Interviewer: The target is human Ring finger protein 31: MPGEEEERAFLVAREELASALRRDSGQAFSLEQLRPLLASSLPLAARYLQLDAARLVRCNAHGEPRNYLNTLSTALNILEKYGRNLLSPQRPRYWRGVKFNNPVFRSTVDAVQGGRDVLRLYGYTEEQPDGLSFPEGQEEPDEHQVATVTLEVLLLRTELSLLLQVRCSSSLDGLMHQGWGAQPNSKYSSKTAGTGAAVGRQG

The starting minibinder is: MSRDRDRDRRRRRRRRRRRRREKLEIMQLALETPFPIFRDVLAENPELYREYARAYERLAEELRRLEEEA

In silico complex, binder last:
Amino acid sequence: MPGEEEERAFLVAREELASALRRDSGQAFSLEQLRPLLASSLPLAARYLQLDAARLVRCNAHGEPRNYLNTLSTALNILEKYGRNLLSPQRPRYWRGVKFNNPVFRSTVDAVQGGRDVLRLYGYTEEQPDGLSFPEGQEEPDEHQVATVTLEVLLLRTELSLLLQVRCSSSLDGLMHQGWGAQPNSKYSSKTAGTGAAVGRQG
Amino acid sequence: MSRDRDRDRRRRRRRRRRRRREKLEIMQLALETPFPIFRDVLAENPELYREYARAYERLAEELRRLEEEA
């Protein structure tokens, strides 16, 4: 009973944010907008319906946490851009394929075990020796699928970034110099970007 | 003594207050987030478990300090 109501509320919030991405592929979300999803008590399998989030972390959690959390976060940031590009009305000209020798792809997404599987979730389901592509018969991306995967990529990146901040903020000065979210938070941010962050009244 | 210097000081103070408010919100969210990745995956490493336990204690203490200063 309580778990079903919480799960239902989570799914409603998830669909609202995924729909926002479909309407505006460049939509930035504040931490307050993401809070209903990030602060949910639901287990991983109920929070990540598309991504195998546990596998992504477990398969890449080797060595120093600062290093592999940063590597994962960087890969997820680039994967988010792939998803947002697929949702853009002016989709990039070569949107159908990702070449393995692309320098950004090689140094970020392909540095993470499971990174290619996320591309497959977007629709890059055909593999060639030199890359991944959408099937030729598919004229358009499945926008709902792309939006929900993109949202989960964004959520995982944010969760790992919060965890990294906890891990690496023994002085807490690092938190003062880093922003959260899908895009840089400007001090003059738009109505849809950035949160009002934790309220401080120190004058 | 220049009025530009006073204006710059006010501008710097406003930026510091905004950054402090943002820091408090990030810290609050980090303490409230039920980190299932940490609990179920990362905490399987005993060194990592101890590192994060200490980090959470420090973060909670810093949040209390910043809230008292507010």

Designer: All structures and outcomes here are computed predictions, and no experiment confirms them.

Interviewer: What does mutating the binder's Gln28 to Arg do?

Designer: It is predicted to bind better, and becomes the incumbent. Neither side chain at this first-helix position keeps a steady contact with the target. The binder settles somewhat differently, but the contacts don't explain the gain.

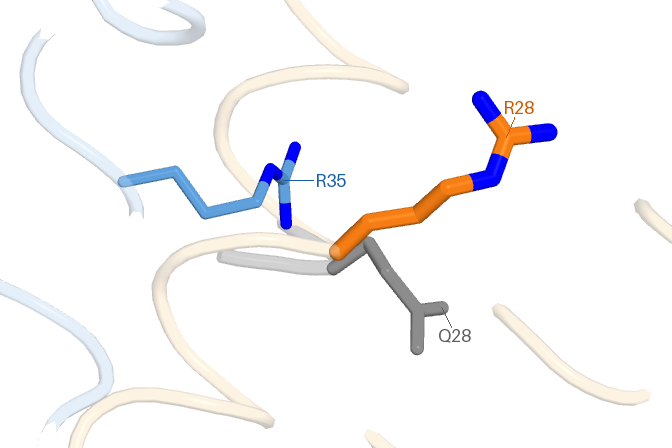
Gln28 to Arg is shown with the target's Arg35, with the old side chain gray, the new one orange and target residues blue. Each close-up shows one of several predicted models, with close polar atoms joined by dashes; a bond that most other predictions lack is treated as absent in the text.

Interviewer: What about Arg20 to Leu, Leu29 to Met and Thr33 to Leu together?

Designer: That is a large predicted gain, and all three are carried forward. In the first helix, Leu20 reaches the target's Met176, where arginine had no steady partner. Met29 keeps the target's Leu31 and Arg35, and trades Leu162 for its Glu32. In the following loop, Leu33 rests against the target's Leu38 and Ala39, which threonine only grazed. The binder's Phe38 also gains a backbone hydrogen bond to the target's Glu159. Fuller nonpolar packing probably helps, though no single mutation can take the credit.

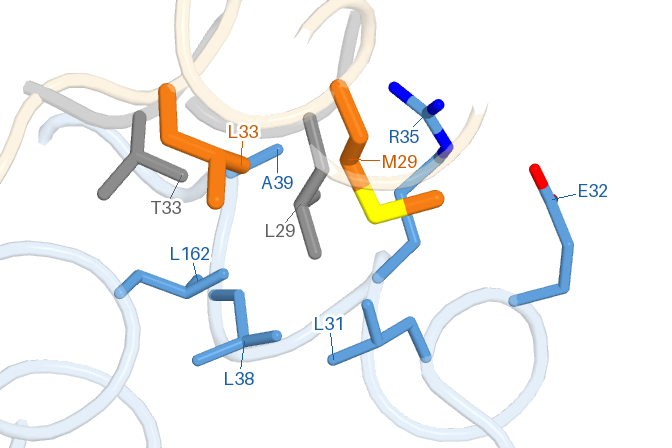
Leu29 to Met and Thr33 to Leu are shown with the target's Leu31, Glu32, Arg35, Leu38, Ala39 and Leu162.

Interviewer: How does Tyr52 to Trp fare?

Designer: It is predicted to bind far worse, so the incumbent stays. Tyr52, in the third helix, lies against the target's Leu163, Val166 and Arg167 and hydrogen-bonds to the Leu163 backbone. Tryptophan keeps the nonpolar neighbors but loses that bond and Arg167. The binder also moves, and its Leu66 leaves the target's Met176. The loss may reflect this wider rearrangement.

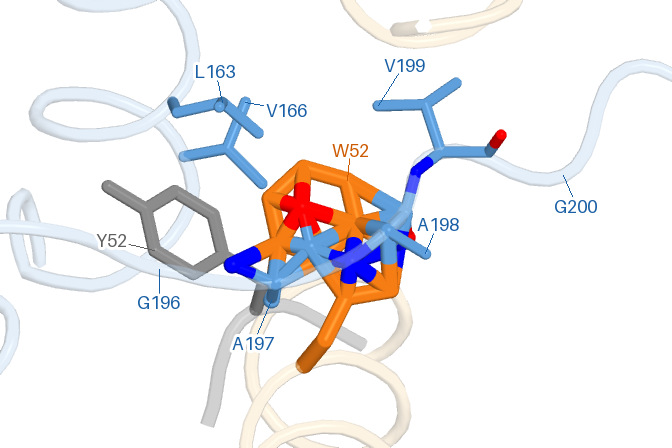
Tyr52 to Trp is shown with the target's Leu163, Val166 and Gly196 through Gly200.

Interviewer: And Tyr52 to Trp combined with Lys23 to Val and Tyr56 to Lys?

Designer: The combination is predicted to be tolerated, with no real change, and is not kept. Trp52 gives up the same interactions, and position 56 has no steady target contact either way. In the first helix, Val23 exchanges lysine's contact with the target's Trp180 for Leu172, Leu175 and Met176, while the binder's Arg16, Arg19 and Leu20 gain contacts on that patch. This might offset a cost at 52, but the effects can't be separated.

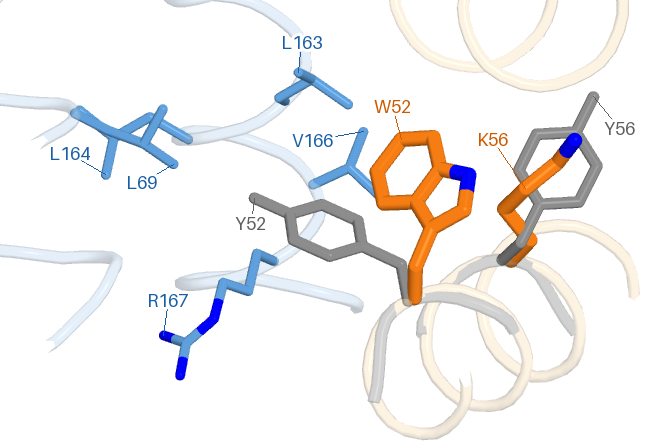
Tyr52 to Trp and Tyr56 to Lys are shown with the target's Leu69, Leu163, Leu164, Val166 and Arg167.

Interviewer: What happens with Pro36 to Glu?

Designer: A large predicted loss rules it out. Pro36 begins the second helix, nestled against the target's Leu44, Arg47 and Glu159. The variant has no reliable placement on the target, so its contacts are unknown. Proline's rigid ring may set the local backbone shape, and glutamate could also bring negative charge too near Glu159.

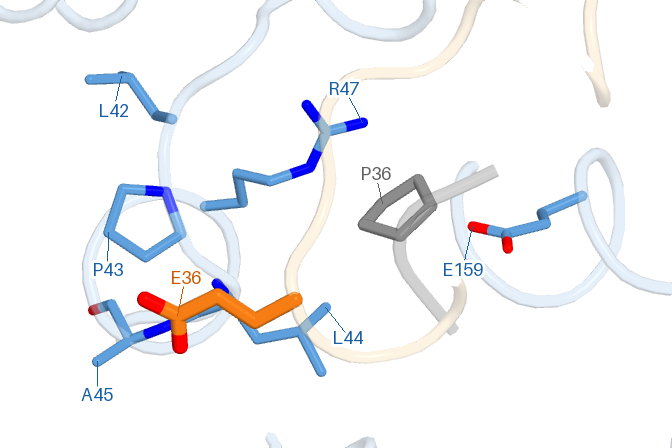
Pro36 to Glu, laid onto the earlier design's pose, is shown with the target's Leu44, Arg47 and Glu159.

Interviewer: What does Asp40 to Val do?

Designer: It is predicted to be very damaging, and is dropped. Asp40, in the second helix, touches the target's Leu44. Valine might seem a natural partner for leucine, yet the modelled complex becomes uncertain. The contacts don't explain this; perhaps the branched side chain fits this part of the helix poorly.

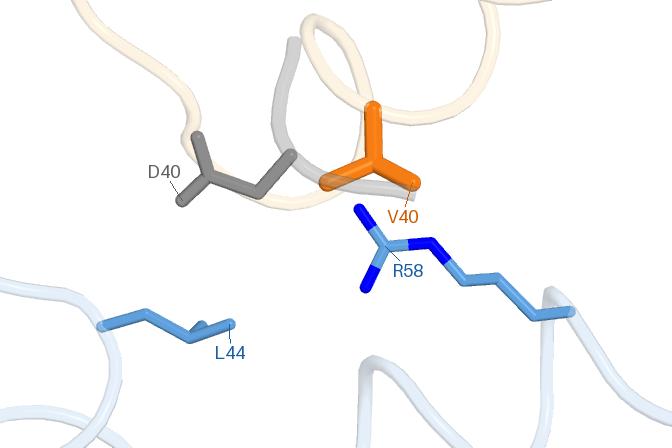
Asp40 to Val is shown with the target's Leu44 and Arg58.

Interviewer: How about Met29 to Tyr?

Designer: The variant is predicted to bind much worse, so methionine stays. Met29 fits among the target's Leu31, Glu32 and Arg35, whereas with tyrosine no dependable binding arrangement emerges. A flexible chain can plausibly adapt to a space that a broad, stiff ring cannot.

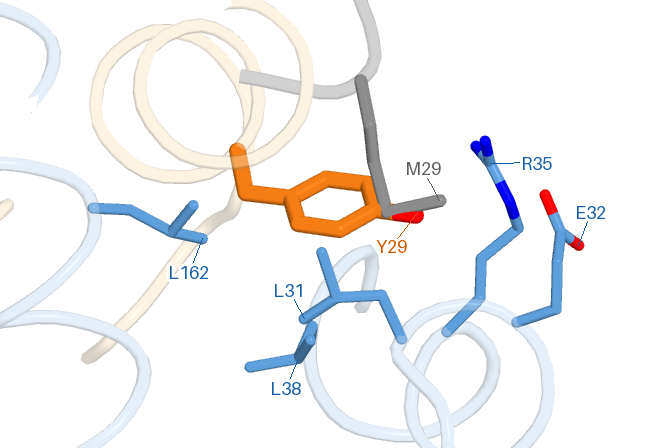
Met29 to Tyr, laid onto the earlier design's pose, is shown with the target's Leu31, Glu32, Arg35, Leu38 and Leu162.

Interviewer: What comes of Met29 to Leu, Phe38 to Gln and Tyr52 to Phe?

Designer: They bring a large predicted loss and are discarded. The binder's position is unresolved, so I can only reason from the incumbent. Glutamine puts a polar group where Phe38, in the second helix, covers the target's Leu163. Phe52 lacks the hydroxyl for bonding to that residue's backbone. Leu29 restores the starting residue, which was compatible with a modelled complex. The Leu163 site is a reasonable suspect, but no mutation is isolated.

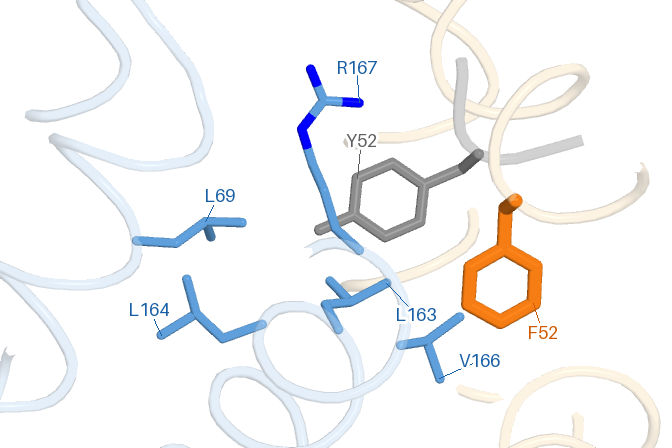
Tyr52 to Phe is shown with the target's Leu69, Leu163, Leu164, Val166 and Arg167.

Interviewer: And Ile26 to Gln, Tyr52 to Ile and Leu66 to Met?

Designer: This set is predicted to bind far worse, leaving the incumbent in place. In the incumbent, the first helix's Ile26 meets the target's Leu31, and the third helix's Leu66 meets its Met176. The variant yields no trustworthy complex. Making position 26 polar and removing the ring at 52 could both weaken packing, while methionine at 66 is chemically milder. Their shares are unknown.

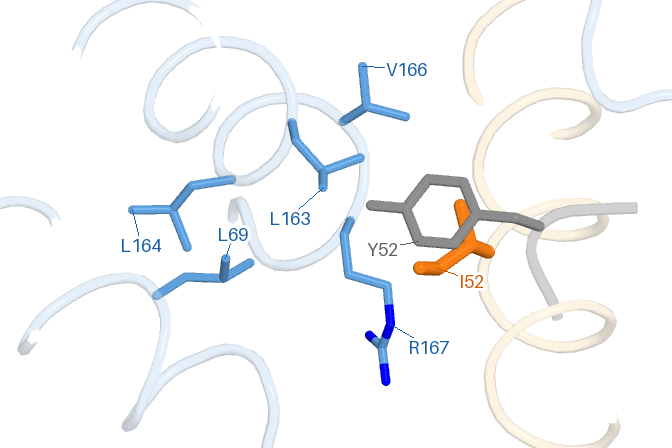
Tyr52 to Ile is shown with the target's Leu69, Leu163, Leu164, Val166 and Arg167.

Interviewer: What about Ala55 to Asp?

Designer: The predicted loss is large, and alanine stays. Ala55, in the third helix, only brushes the target's Val166, yet with aspartate the binder has no convincing placement. A charge there might be shut away from water beside a nonpolar residue. Even a light contact may leave little freedom to substitute.

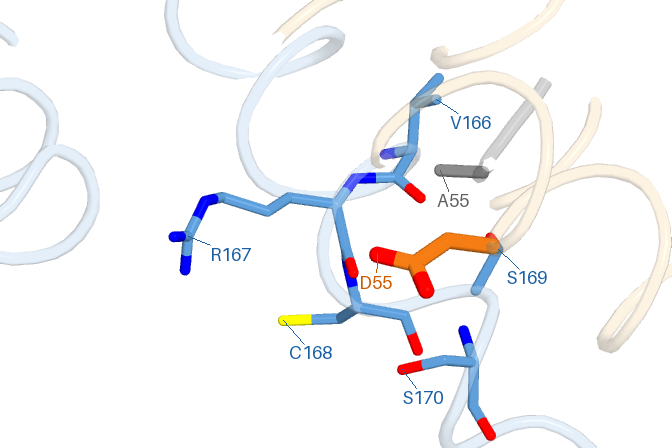
Ala55 to Asp, laid onto the earlier design's pose, is shown with the target's Val166 through Ser170.

Interviewer: How do Glu32 to Leu, Arg39 to Gln and Arg65 to His fare?

Designer: Together they are predicted to be highly damaging, and none is kept. The binder's Glu32, in the first helix, forms a salt bridge with the target's Arg35, and its Arg65, in the third, forms one with the target's Asp173. Arg39, in the second, just skims the target's Leu42 and Pro43. The variant's binding mode is uncertain. Leucine and mostly neutral histidine would forfeit those charge pairs, a plausible cause, though neither is tested alone.

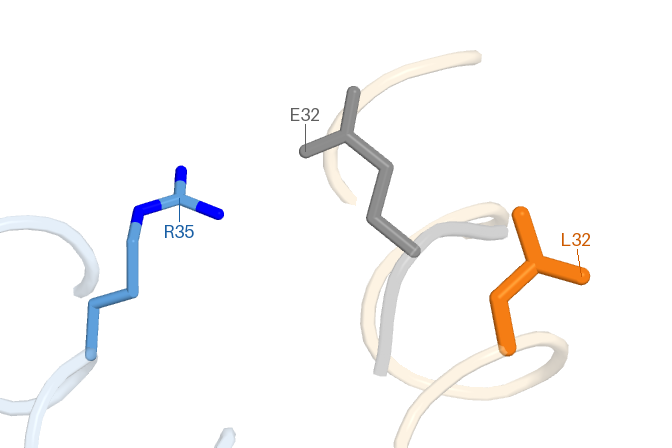
Glu32 to Leu is shown with the target's Arg35.

Interviewer: What does Glu62 to Ile do?

Designer: It is predicted to be advantageous, and this variant becomes the incumbent. Glu62, in the third helix, touched the target's Leu172 but sat near the like charge of its Asp173. Isoleucine removes that pairing and lies against the target's Ser171 and Leu172. The binder's Leu24, Arg58 and Leu59 also gain contacts with the target's Leu175, Ser170 and Val166, respectively. Less repulsion and a closer fit probably both contribute.

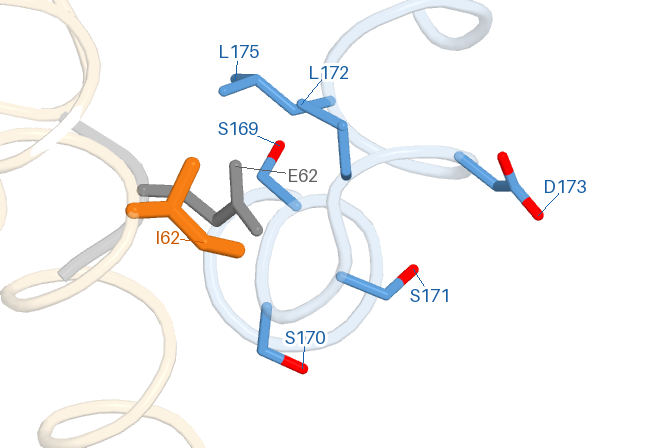
Glu62 to Ile is shown with the target's Ser169 through Asp173 and Leu175.

Interviewer: What about Lys23 to Val, Pro36 to Glu and Phe38 to Leu?

Designer: That variant is predicted to bind far worse and is set aside. No credible complex forms in the prediction. Valine cannot make the hydrogen bond that Lys23 now gives to the backbone of the target's Leu175, and leucine offers the target's Leu163 less surface than Phe38. However, Glu36 alone already gave a large predicted loss, so this says little about the other two.

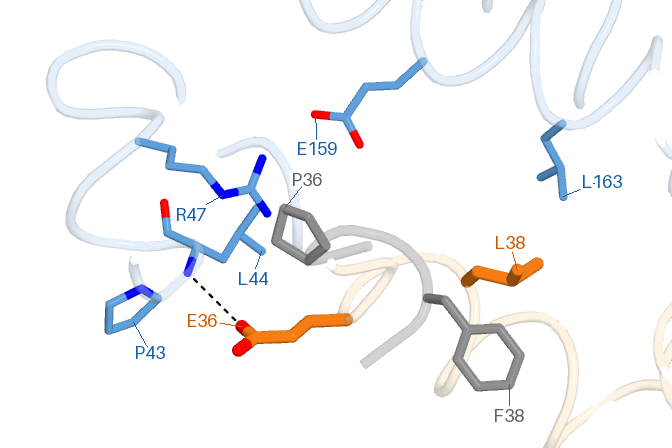
Pro36 to Glu and Phe38 to Leu are shown with the target's Pro43, Leu44, Arg47, Glu159 and Leu163.

Interviewer: And Ile62 to Val?

Designer: It gives a large predicted loss, so isoleucine stays. Valine leaves the target's Ser171 and Leu172 and meets Met176 as the binder repositions. The binder's Leu20 moves from the target's Met176 to Leu175, and its Met27 and Asp40 lose the target's Ser169 and Leu44. Removing the charge at 62 is evidently not enough. Both isoleucine and the longer glutamate reach Leu172, so length may matter.

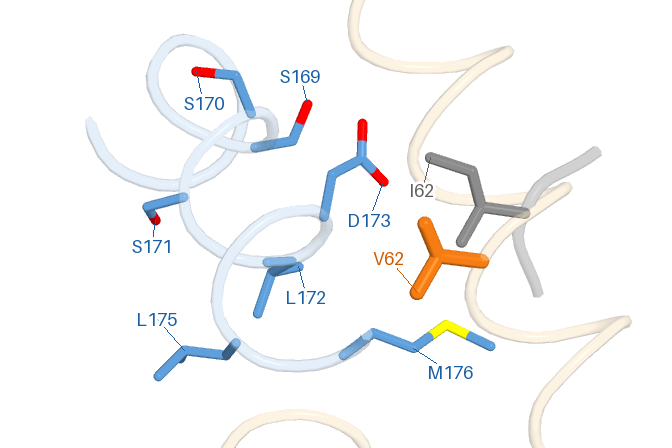
Ile62 to Val is shown with the target's Ser171, Leu172, Asp173, Leu175 and Met176.

Interviewer: What does Tyr52 to Trp do in this incumbent?

Designer: Predicted binding is about the same, and tyrosine is retained. Tryptophan again keeps the target's Leu163 and Val166 while losing Arg167 and the hydrogen bond, so those losses alone cannot explain its earlier result. This time the binder stays in place. Ile62, the only difference in background, may steady it.

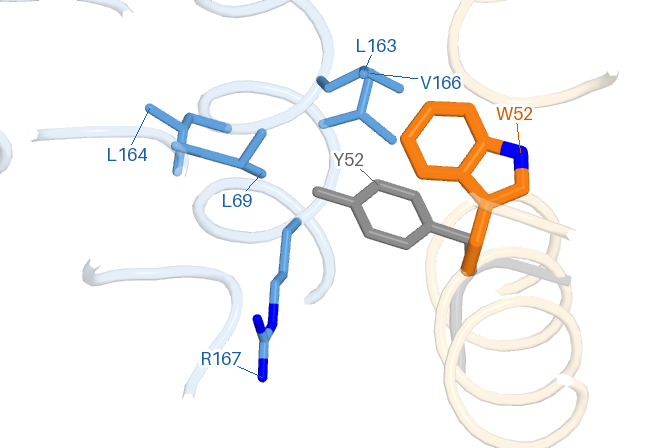
Tyr52 to Trp is shown with the target's Leu69, Leu163, Leu164, Val166 and Arg167.

Interviewer: How about Leu20 to Ala, Ile37 to Leu and Leu66 to His?

Designer: The variant is predicted to bind worse and is not adopted. Ile37, in the second helix, sits among the target's Leu44, Ala53, Val57, Leu156 and Glu159; leucine loses Ala53 and Glu159 and picks up Leu160. Ala20 trades the target's Met176 for Trp180. His66 meets both, where leucine only grazed Leu175. The binder slides, and its Leu24, Met27 and Leu42 lose the target's Leu175, Ser169 and Tyr68. The new contacts apparently don't repay the old, but the cause can't be assigned to one mutation.

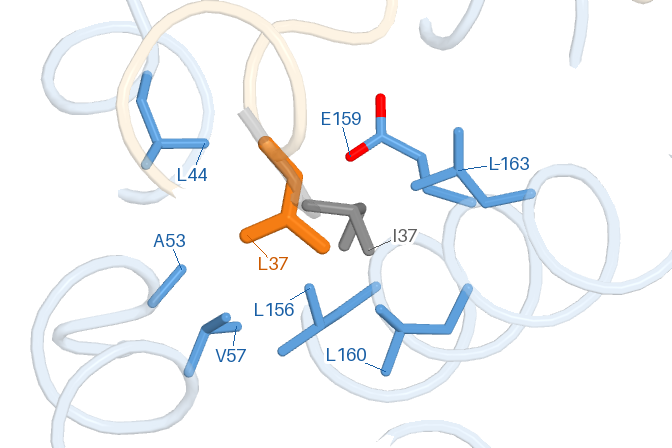
Ile37 to Leu is shown with the target's Leu44, Ala53, Val57, Leu156, Glu159, Leu160 and Leu163.

Interviewer: Which design is best overall?

Designer: The one carrying Arg20 to Leu, Gln28 to Arg, Leu29 to Met, Thr33 to Leu and Glu62 to Ile. It is predicted to bind far better than the start, with a confidently modelled interface. Its sequence is: MSRDRDRDRRRRRRRRRRRLREKLEIMRMALELPFPIFRDVLAENPELYREYARAYERLAEILRRLEEEA

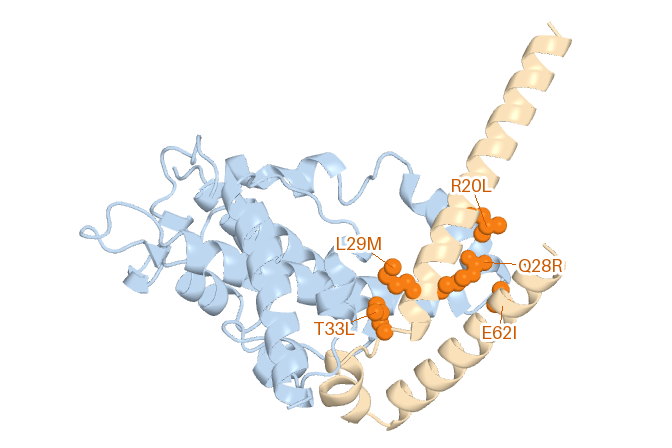
The final complex is shown with the target pale blue, the binder pale orange and side chains that differ from the start as orange spheres.

Interviewer: What does this target want from a binder?

Designer: The predictions favor well-fitted nonpolar side chains. The binder's Leu33, Phe35, Pro36, Ile37, Phe38, Val41 and Leu42 cover the surface around the target's Leu38, Leu44, Val57 and Leu163. Flexible Met29 suits the space beside the target's Leu31. The binder's Leu20, Leu24 and Ile62 engage the target's Met176, Leu175 and Leu172. Position 52 appears to suit tyrosine, with tryptophan tolerated in some backgrounds.

Around that packing, the favored design pairs its Glu32, Glu44 and Glu51 with the target's Arg35, Arg58 and Arg167, and keeps Arg28 and Asp40, whose benefits the contacts don't explain. The predictions argue against acidic residues at binder positions 36, 55 and 62, tyrosine at 29, and valine at 40 or 62.